Fitting an antibody to a CBS domain protein

This site on a CBS domain-containing protein from Sulfolobaceae poses a mixed chemical problem. Its strands, loops and helices set hydrophobic side chains among charged and polar groups, so a binder must cover greasy surface while replacing the hydrogen bonds that water supplies. All structures and outcomes here are computed predictions, not assay measurements.

Target: MKLKDVFNNTRPIRIARHTSLSEALERMDKQGVKFALIVDDSKGEEIIGIVTRSIILSSLGKGISQNEPVSKVMIKNVITINGEEDLIDTFMFMMKNNITHLLAINENGKIIGVVTLRDVLSAINKECERDID

Starting antibody Fv: VH: QVQLQESGPGLVKPSETLSLTCSVSGGLSPEAYYTWIRQPPGKGLEWVGYIFNFEIPEYNPSLKSRITISVAPSKNHFSLELTSMTAADTAVYYCARGDAGVRHKFDYWGQGTLVTVSS VL: DIVMTQSPVSLPVTPGEPASISCNSSQSLLDEDGQILLDWYLQKPGQSPKLMIYLASVQYFGVPDRFSGSGSGTDFTLKISRVEAEDVGVYYCMQNVQRPYTFGPGTRVDIK

H: and L: mark the antibody's heavy and light chains, and target residues have no prefix. Numbering is sequential along each chain. Each trial is compared with the best design so far, and mutations carry forward only where stated.

Trial 1. H:A100 grazes T80, while H:V102 rests against V78 and bonds to it backbone to backbone. Would H:A100N with H:V102S impair recognition?

Result: No, predicted recognition improves, and both carry forward. H:N100 hydrogen-bonds to the I47 backbone, H:S102 to the backbone and side chain of T80, and neighbouring H:R103 to the I48 backbone. Small polar side chains seem to suit these strands, though neither mutation is tested alone.

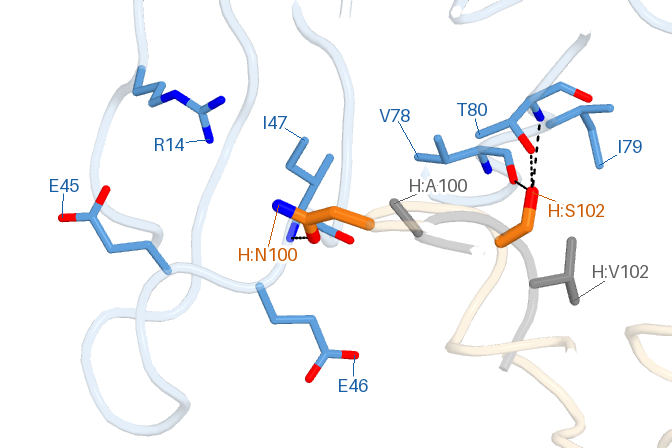
H:A100N and H:V102S near I47, V78 and T80, with old side chains gray, new ones orange and target residues blue. The close-ups each come from a single predicted structure, whose polar contacts are dashed; the text goes by what most predictions agree on, which may be fewer bonds.

Trial 2. H:R97 hydrogen-bonds to the backbone of E107 and N108. In which direction does H:R97Y push predicted binding?

Result: Sharply downward. Tyrosine lies against N108 without those bonds, probably because it cannot replace arginine's array of hydrogen-bond donors.

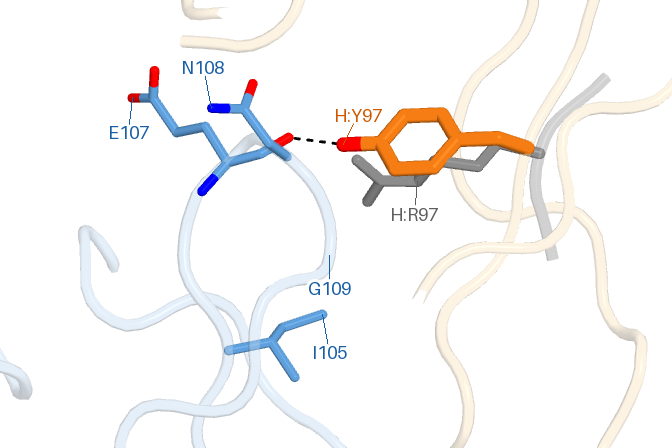
H:R97Y near E107 and N108.

Trial 3. H:S29 touches N108 and G109, H:R103 bonds to I48, L:Y60 grazes F93, and L:F61 covers I81, E85, D89 and F93. Imagine H:S29G, H:R103K, L:Y60K and L:F61V together. How would affinity compare?

Result: Predicted affinity is lower. The I48 bond disappears, and L:V61 reaches only F93. Either loss could contribute.

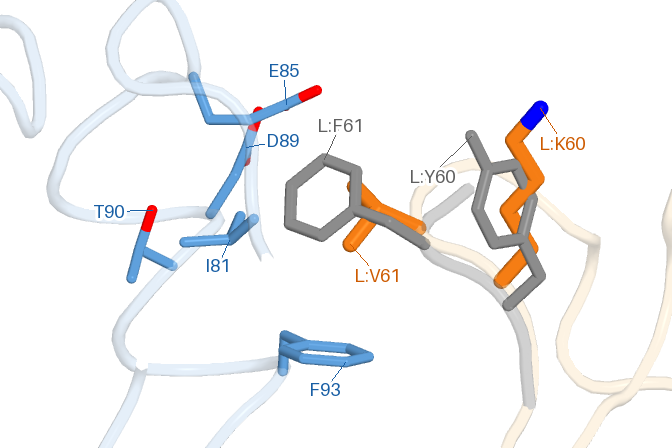
L:F61V and L:Y60K near I81 and F93.

Trial 4. H:D99 hydrogen-bonds to T80. Does H:D99N weaken or strengthen the modelled grip?

Result: Neither, it is essentially unchanged. Asparagine rests against I105, and H:R103 lets go of I48. The negative charge appears dispensable.

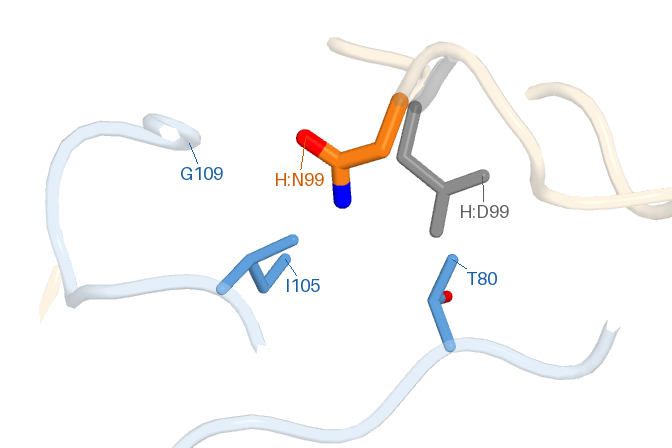
H:D99N near T80 and I105.

Trial 5. H:E31 forms a salt bridge with R14, H:D99 and H:K105 bond to T80, and L:Y60 grazes F93. True or false: H:E31D, H:D99N, H:K105A and L:Y60N together reduce predicted binding.

Result: False; it improves, and all four carry forward. H:D31 keeps the salt bridge, both T80 bonds go, and H:S29 gains a bond to the G109 backbone. The contacts do not clearly explain the gain.

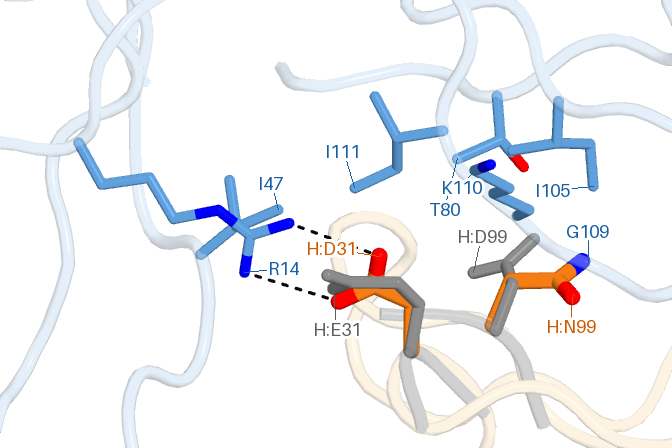
H:E31D and H:D99N near R14, T80 and I111.

Trial 6. L:Q35 lies against K76. Would L:Q35V impair recognition?

Result: No, predicted recognition stays steady. Valine also meets K76, suggesting that this contact needs no amide.

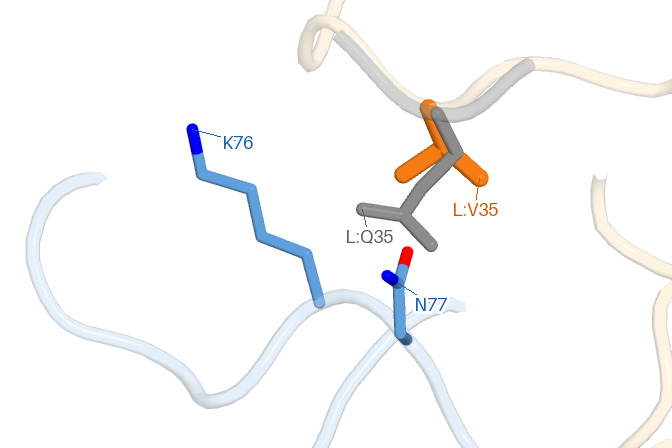
L:Q35V near K76 and N77.

Trial 7. H:H104 hydrogen-bonds to E46, and H:Y108 brushes N82. Which way do H:H104F and H:Y108R push predicted binding?

Result: Downward. Phenylalanine meets E46 without a hydrogen bond, while arginine only skims N82 and E107. Depriving a carboxylate of its polar partner is a plausible cost.

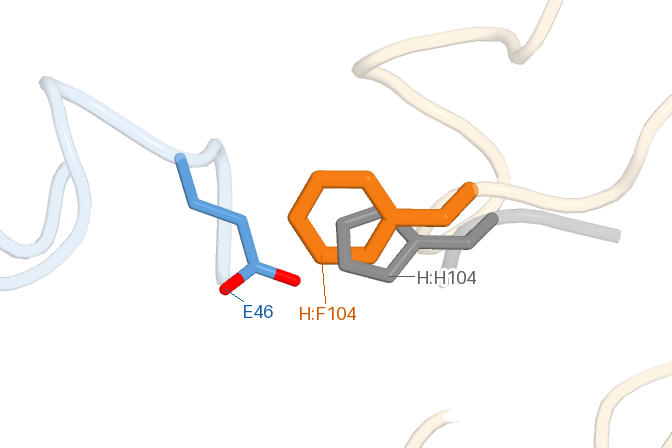
H:H104F beside E46.

Trial 8. H:Y33 grazes E46, and H:G101 lightly contacts I47, V78, I79, T80 and L103. How would affinity compare with H:Y33L and H:G101M in place?

Result: Predicted affinity is far lower, and the antibody cannot be placed reliably. Methionine may crowd a space that fits glycine, although H:Y33L could contribute.

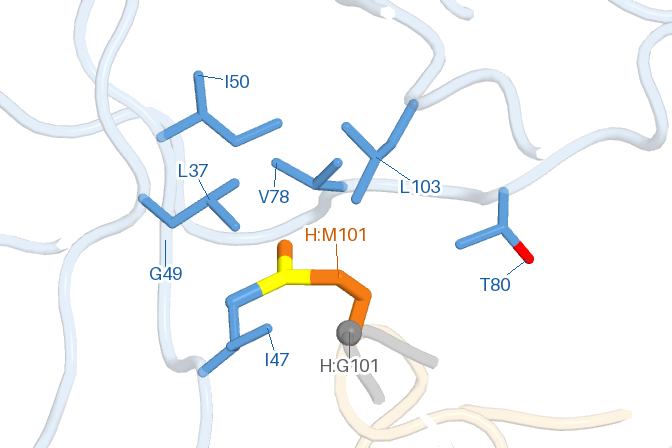
H:G101M near I47, V78 and L103.

Trial 9. L:Q59 hydrogen-bonds to K96 and, through its own backbone, to N97. Does L:Q59V weaken or strengthen the modelled grip?

Result: It strengthens it and carries forward. Valine retains only the backbone bond to N97, so the contacts leave the gain unexplained.

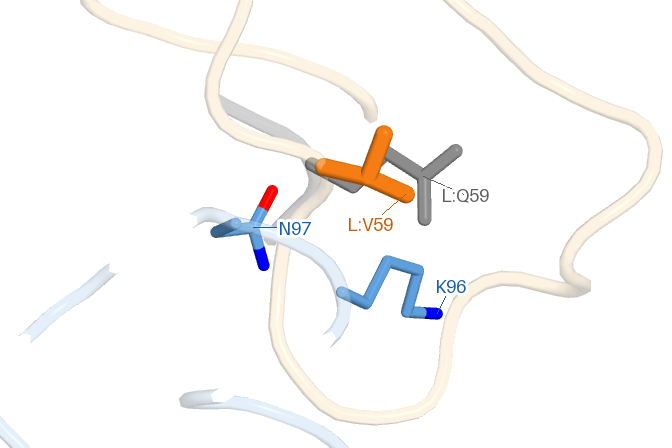
L:Q59V near K96 and N97.

Trial 10. L:L30 has no lasting target contact. True or false: L:L30V reduces predicted binding.

Result: False; it stays about the same. Valine also makes no lasting contact, which probably explains the tolerance.

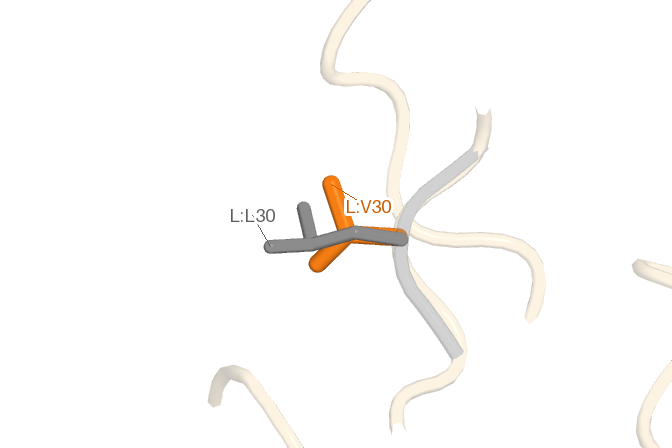
L:L30V, with no target residue close enough to draw.

Trial 11. H:S29 bonds to the target backbone at G109, H:R97 at E107, H:N100 at E45 and I47, and H:R103 at I48. Would H:S29G, H:R97Y, H:N100Y and H:R103I together impair recognition?

Result: Yes, predicted recognition suffers badly, and no dependable bound structure emerges. Replacing so many backbone partners is the likely cause, and H:R97Y is already damaging alone in trial 2.

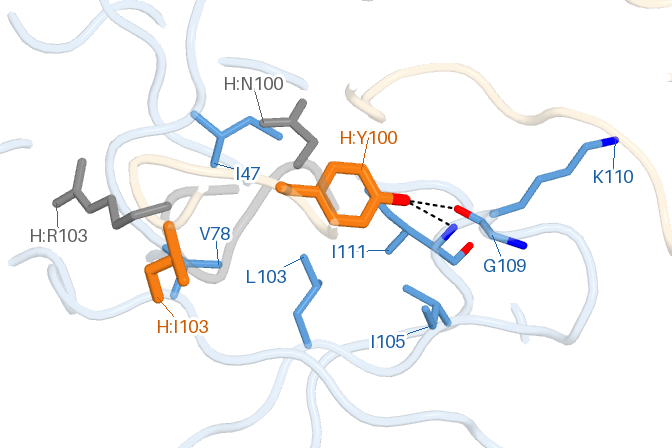
H:N100Y and H:R103I near I47, V78 and I111.

Trial 12. H:G27 brushes N108, H:I56 brushes G44, and H:D31 and L:D33 form salt bridges with R14 and R17 respectively. In which direction do H:G27P, H:D31N, H:I56V and L:D33W push predicted binding?

Result: Downward. Tryptophan spreads across R17, I48, S71, M74 and K76, but both salt bridges vanish. The added surface may not repay the lost charge pairing.

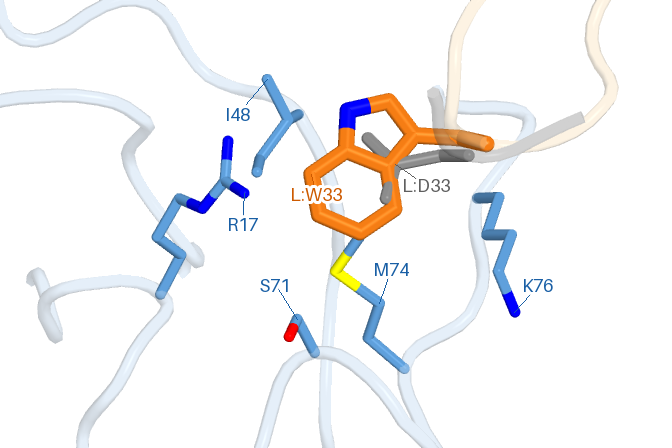
L:D33W near R17, M74 and K76.

Trial 13. H:L28 grazes N108, while H:S102 bonds to V78 and T80. Imagine a version with H:L28H and H:S102V. How would its affinity compare?

Result: Predicted affinity is far lower. Histidine still grazes N108, but valine holds no steady contact. Loss of the serine hydroxyl is the likelier cause.

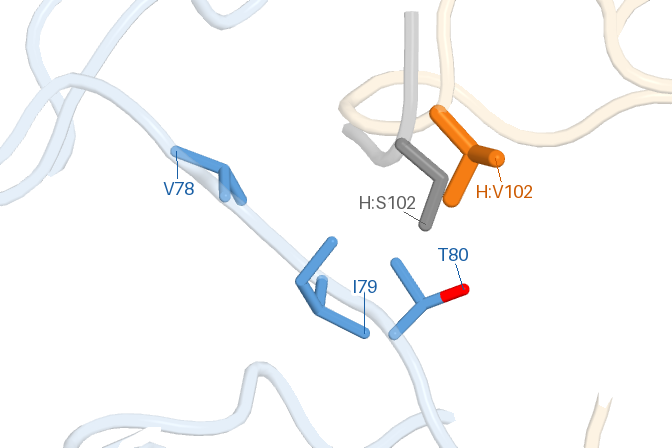
H:S102V near V78, I79 and T80.

Trial 14. H:S29 bonds to the G109 backbone, and H:D31 pairs with R14 and touches I111. Do H:S29Y and H:D31G weaken or strengthen the modelled grip?

Result: They weaken it. Tyrosine lies along N108, G109 and K110 without the hydrogen bond, and glycine loses touch with the target. Again, bulk seems a poor substitute for polar pairing.

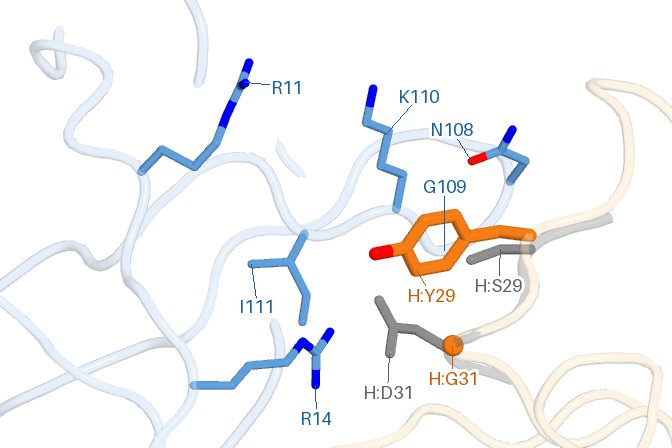
H:S29Y and H:D31G near R14, G109 and I111.

Trial 15. H:S102 bonds to V78 through its backbone and to T80 through its hydroxyl. True or false: H:S102D reduces predicted binding.

Result: True, by a wide margin, and the binding arrangement becomes uncertain. Charged aspartate cannot donate a hydrogen bond as serine does, and its charge is probably costly to bury against the strand.

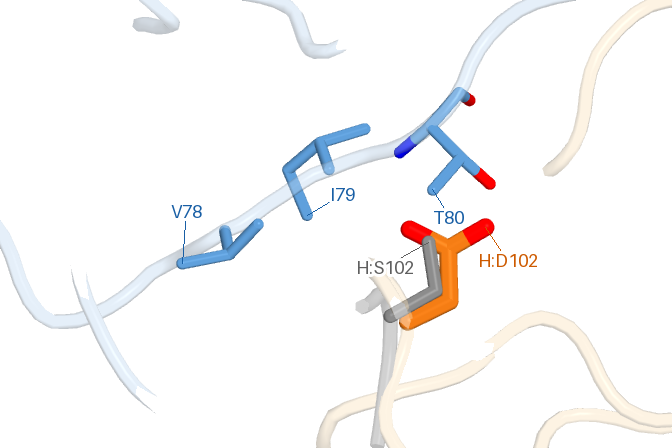
H:S102D laid onto the earlier design's pose, near V78 and T80.

Trial 16. H:Y33 grazes E46, H:R97 bonds to E107, H:N99 bonds to T80, and H:Y108 brushes N82. Would H:Y33K, H:R97S, H:N99H and H:Y108H together impair recognition?

Result: Yes, predicted recognition is impaired. Lysine gains a salt bridge with E46, but those bonds to E107 and T80 go, as does the bond from H:S102 to the T80 backbone. These losses may outweigh the new pair.

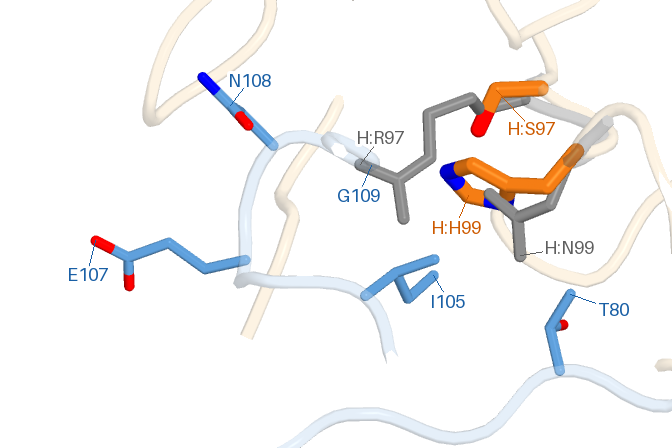
H:N99H and H:R97S near T80, I105 and E107.

Trial 17. H:I56 skims G44, H:N100 bonds to the backbone of E45 and I47, H:Y108 brushes N82, and L:Q35 meets K76. Which way do H:I56L, H:N100H, H:Y108S and L:Q35L push predicted binding?

Result: Steeply downward, leaving no trustworthy structure to inspect. Histidine may fail to reproduce asparagine's bonds, but its effect is not isolated.

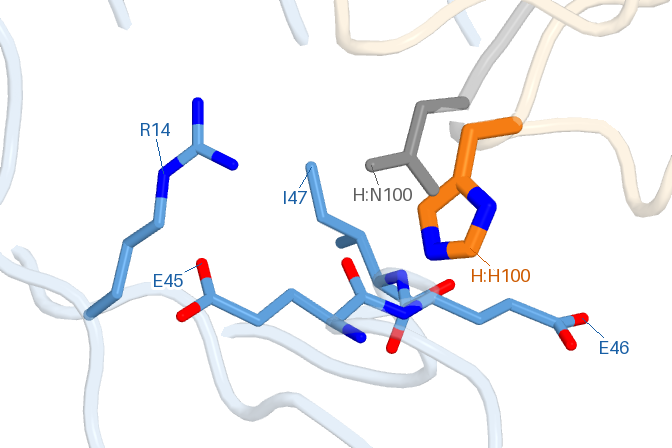
H:N100H laid onto the earlier design's pose, near E45 and I47.

The overall best design comes from trial 9 and is predicted to bind far better than the start. It carries H:E31D, H:D99N, H:A100N, H:V102S, H:K105A, L:Q59V and L:Y60N.

Final sequence: VH: QVQLQESGPGLVKPSETLSLTCSVSGGLSPDAYYTWIRQPPGKGLEWVGYIFNFEIPEYNPSLKSRITISVAPSKNHFSLELTSMTAADTAVYYCARGNNGSRHAFDYWGQGTLVTVSS VL: DIVMTQSPVSLPVTPGEPASISCNSSQSLLDEDGQILLDWYLQKPGQSPKLMIYLASVVNFGVPDRFSGSGSGTDFTLKISRVEAEDVGVYYCMQNVQRPYTFGPGTRVDIK

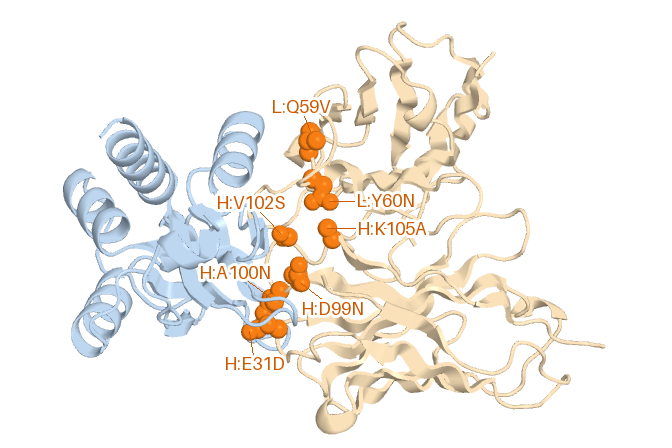
The final complex, with the target pale blue, the binder pale orange and side chains that differ from the start as orange spheres.

Above all, the predictions favor a third heavy-chain binding loop that hydrogen-bonds to the target's backbone: arginine at H:97 for E107, asparagine at H:100 for E45 and I47, and serine at H:102 for V78 and T80. Single mutations support the choices at H:97 and H:102, while the case for H:100 rests on combinations.

Combined mutations also suggest keeping glycine at H:101, a polar partner for E46 at H:104, acidic residues at H:31 and L:33 opposite R14 and R17, and phenylalanine at L:61 across I81 and F93. Valine is favored over glutamine at L:59 and tolerated at L:30 and L:35. The predictions argue against adding bulk at H:100 or H:101, placing a negative charge at H:102, and trading hydrogen bonds or salt bridges for larger aromatic contacts.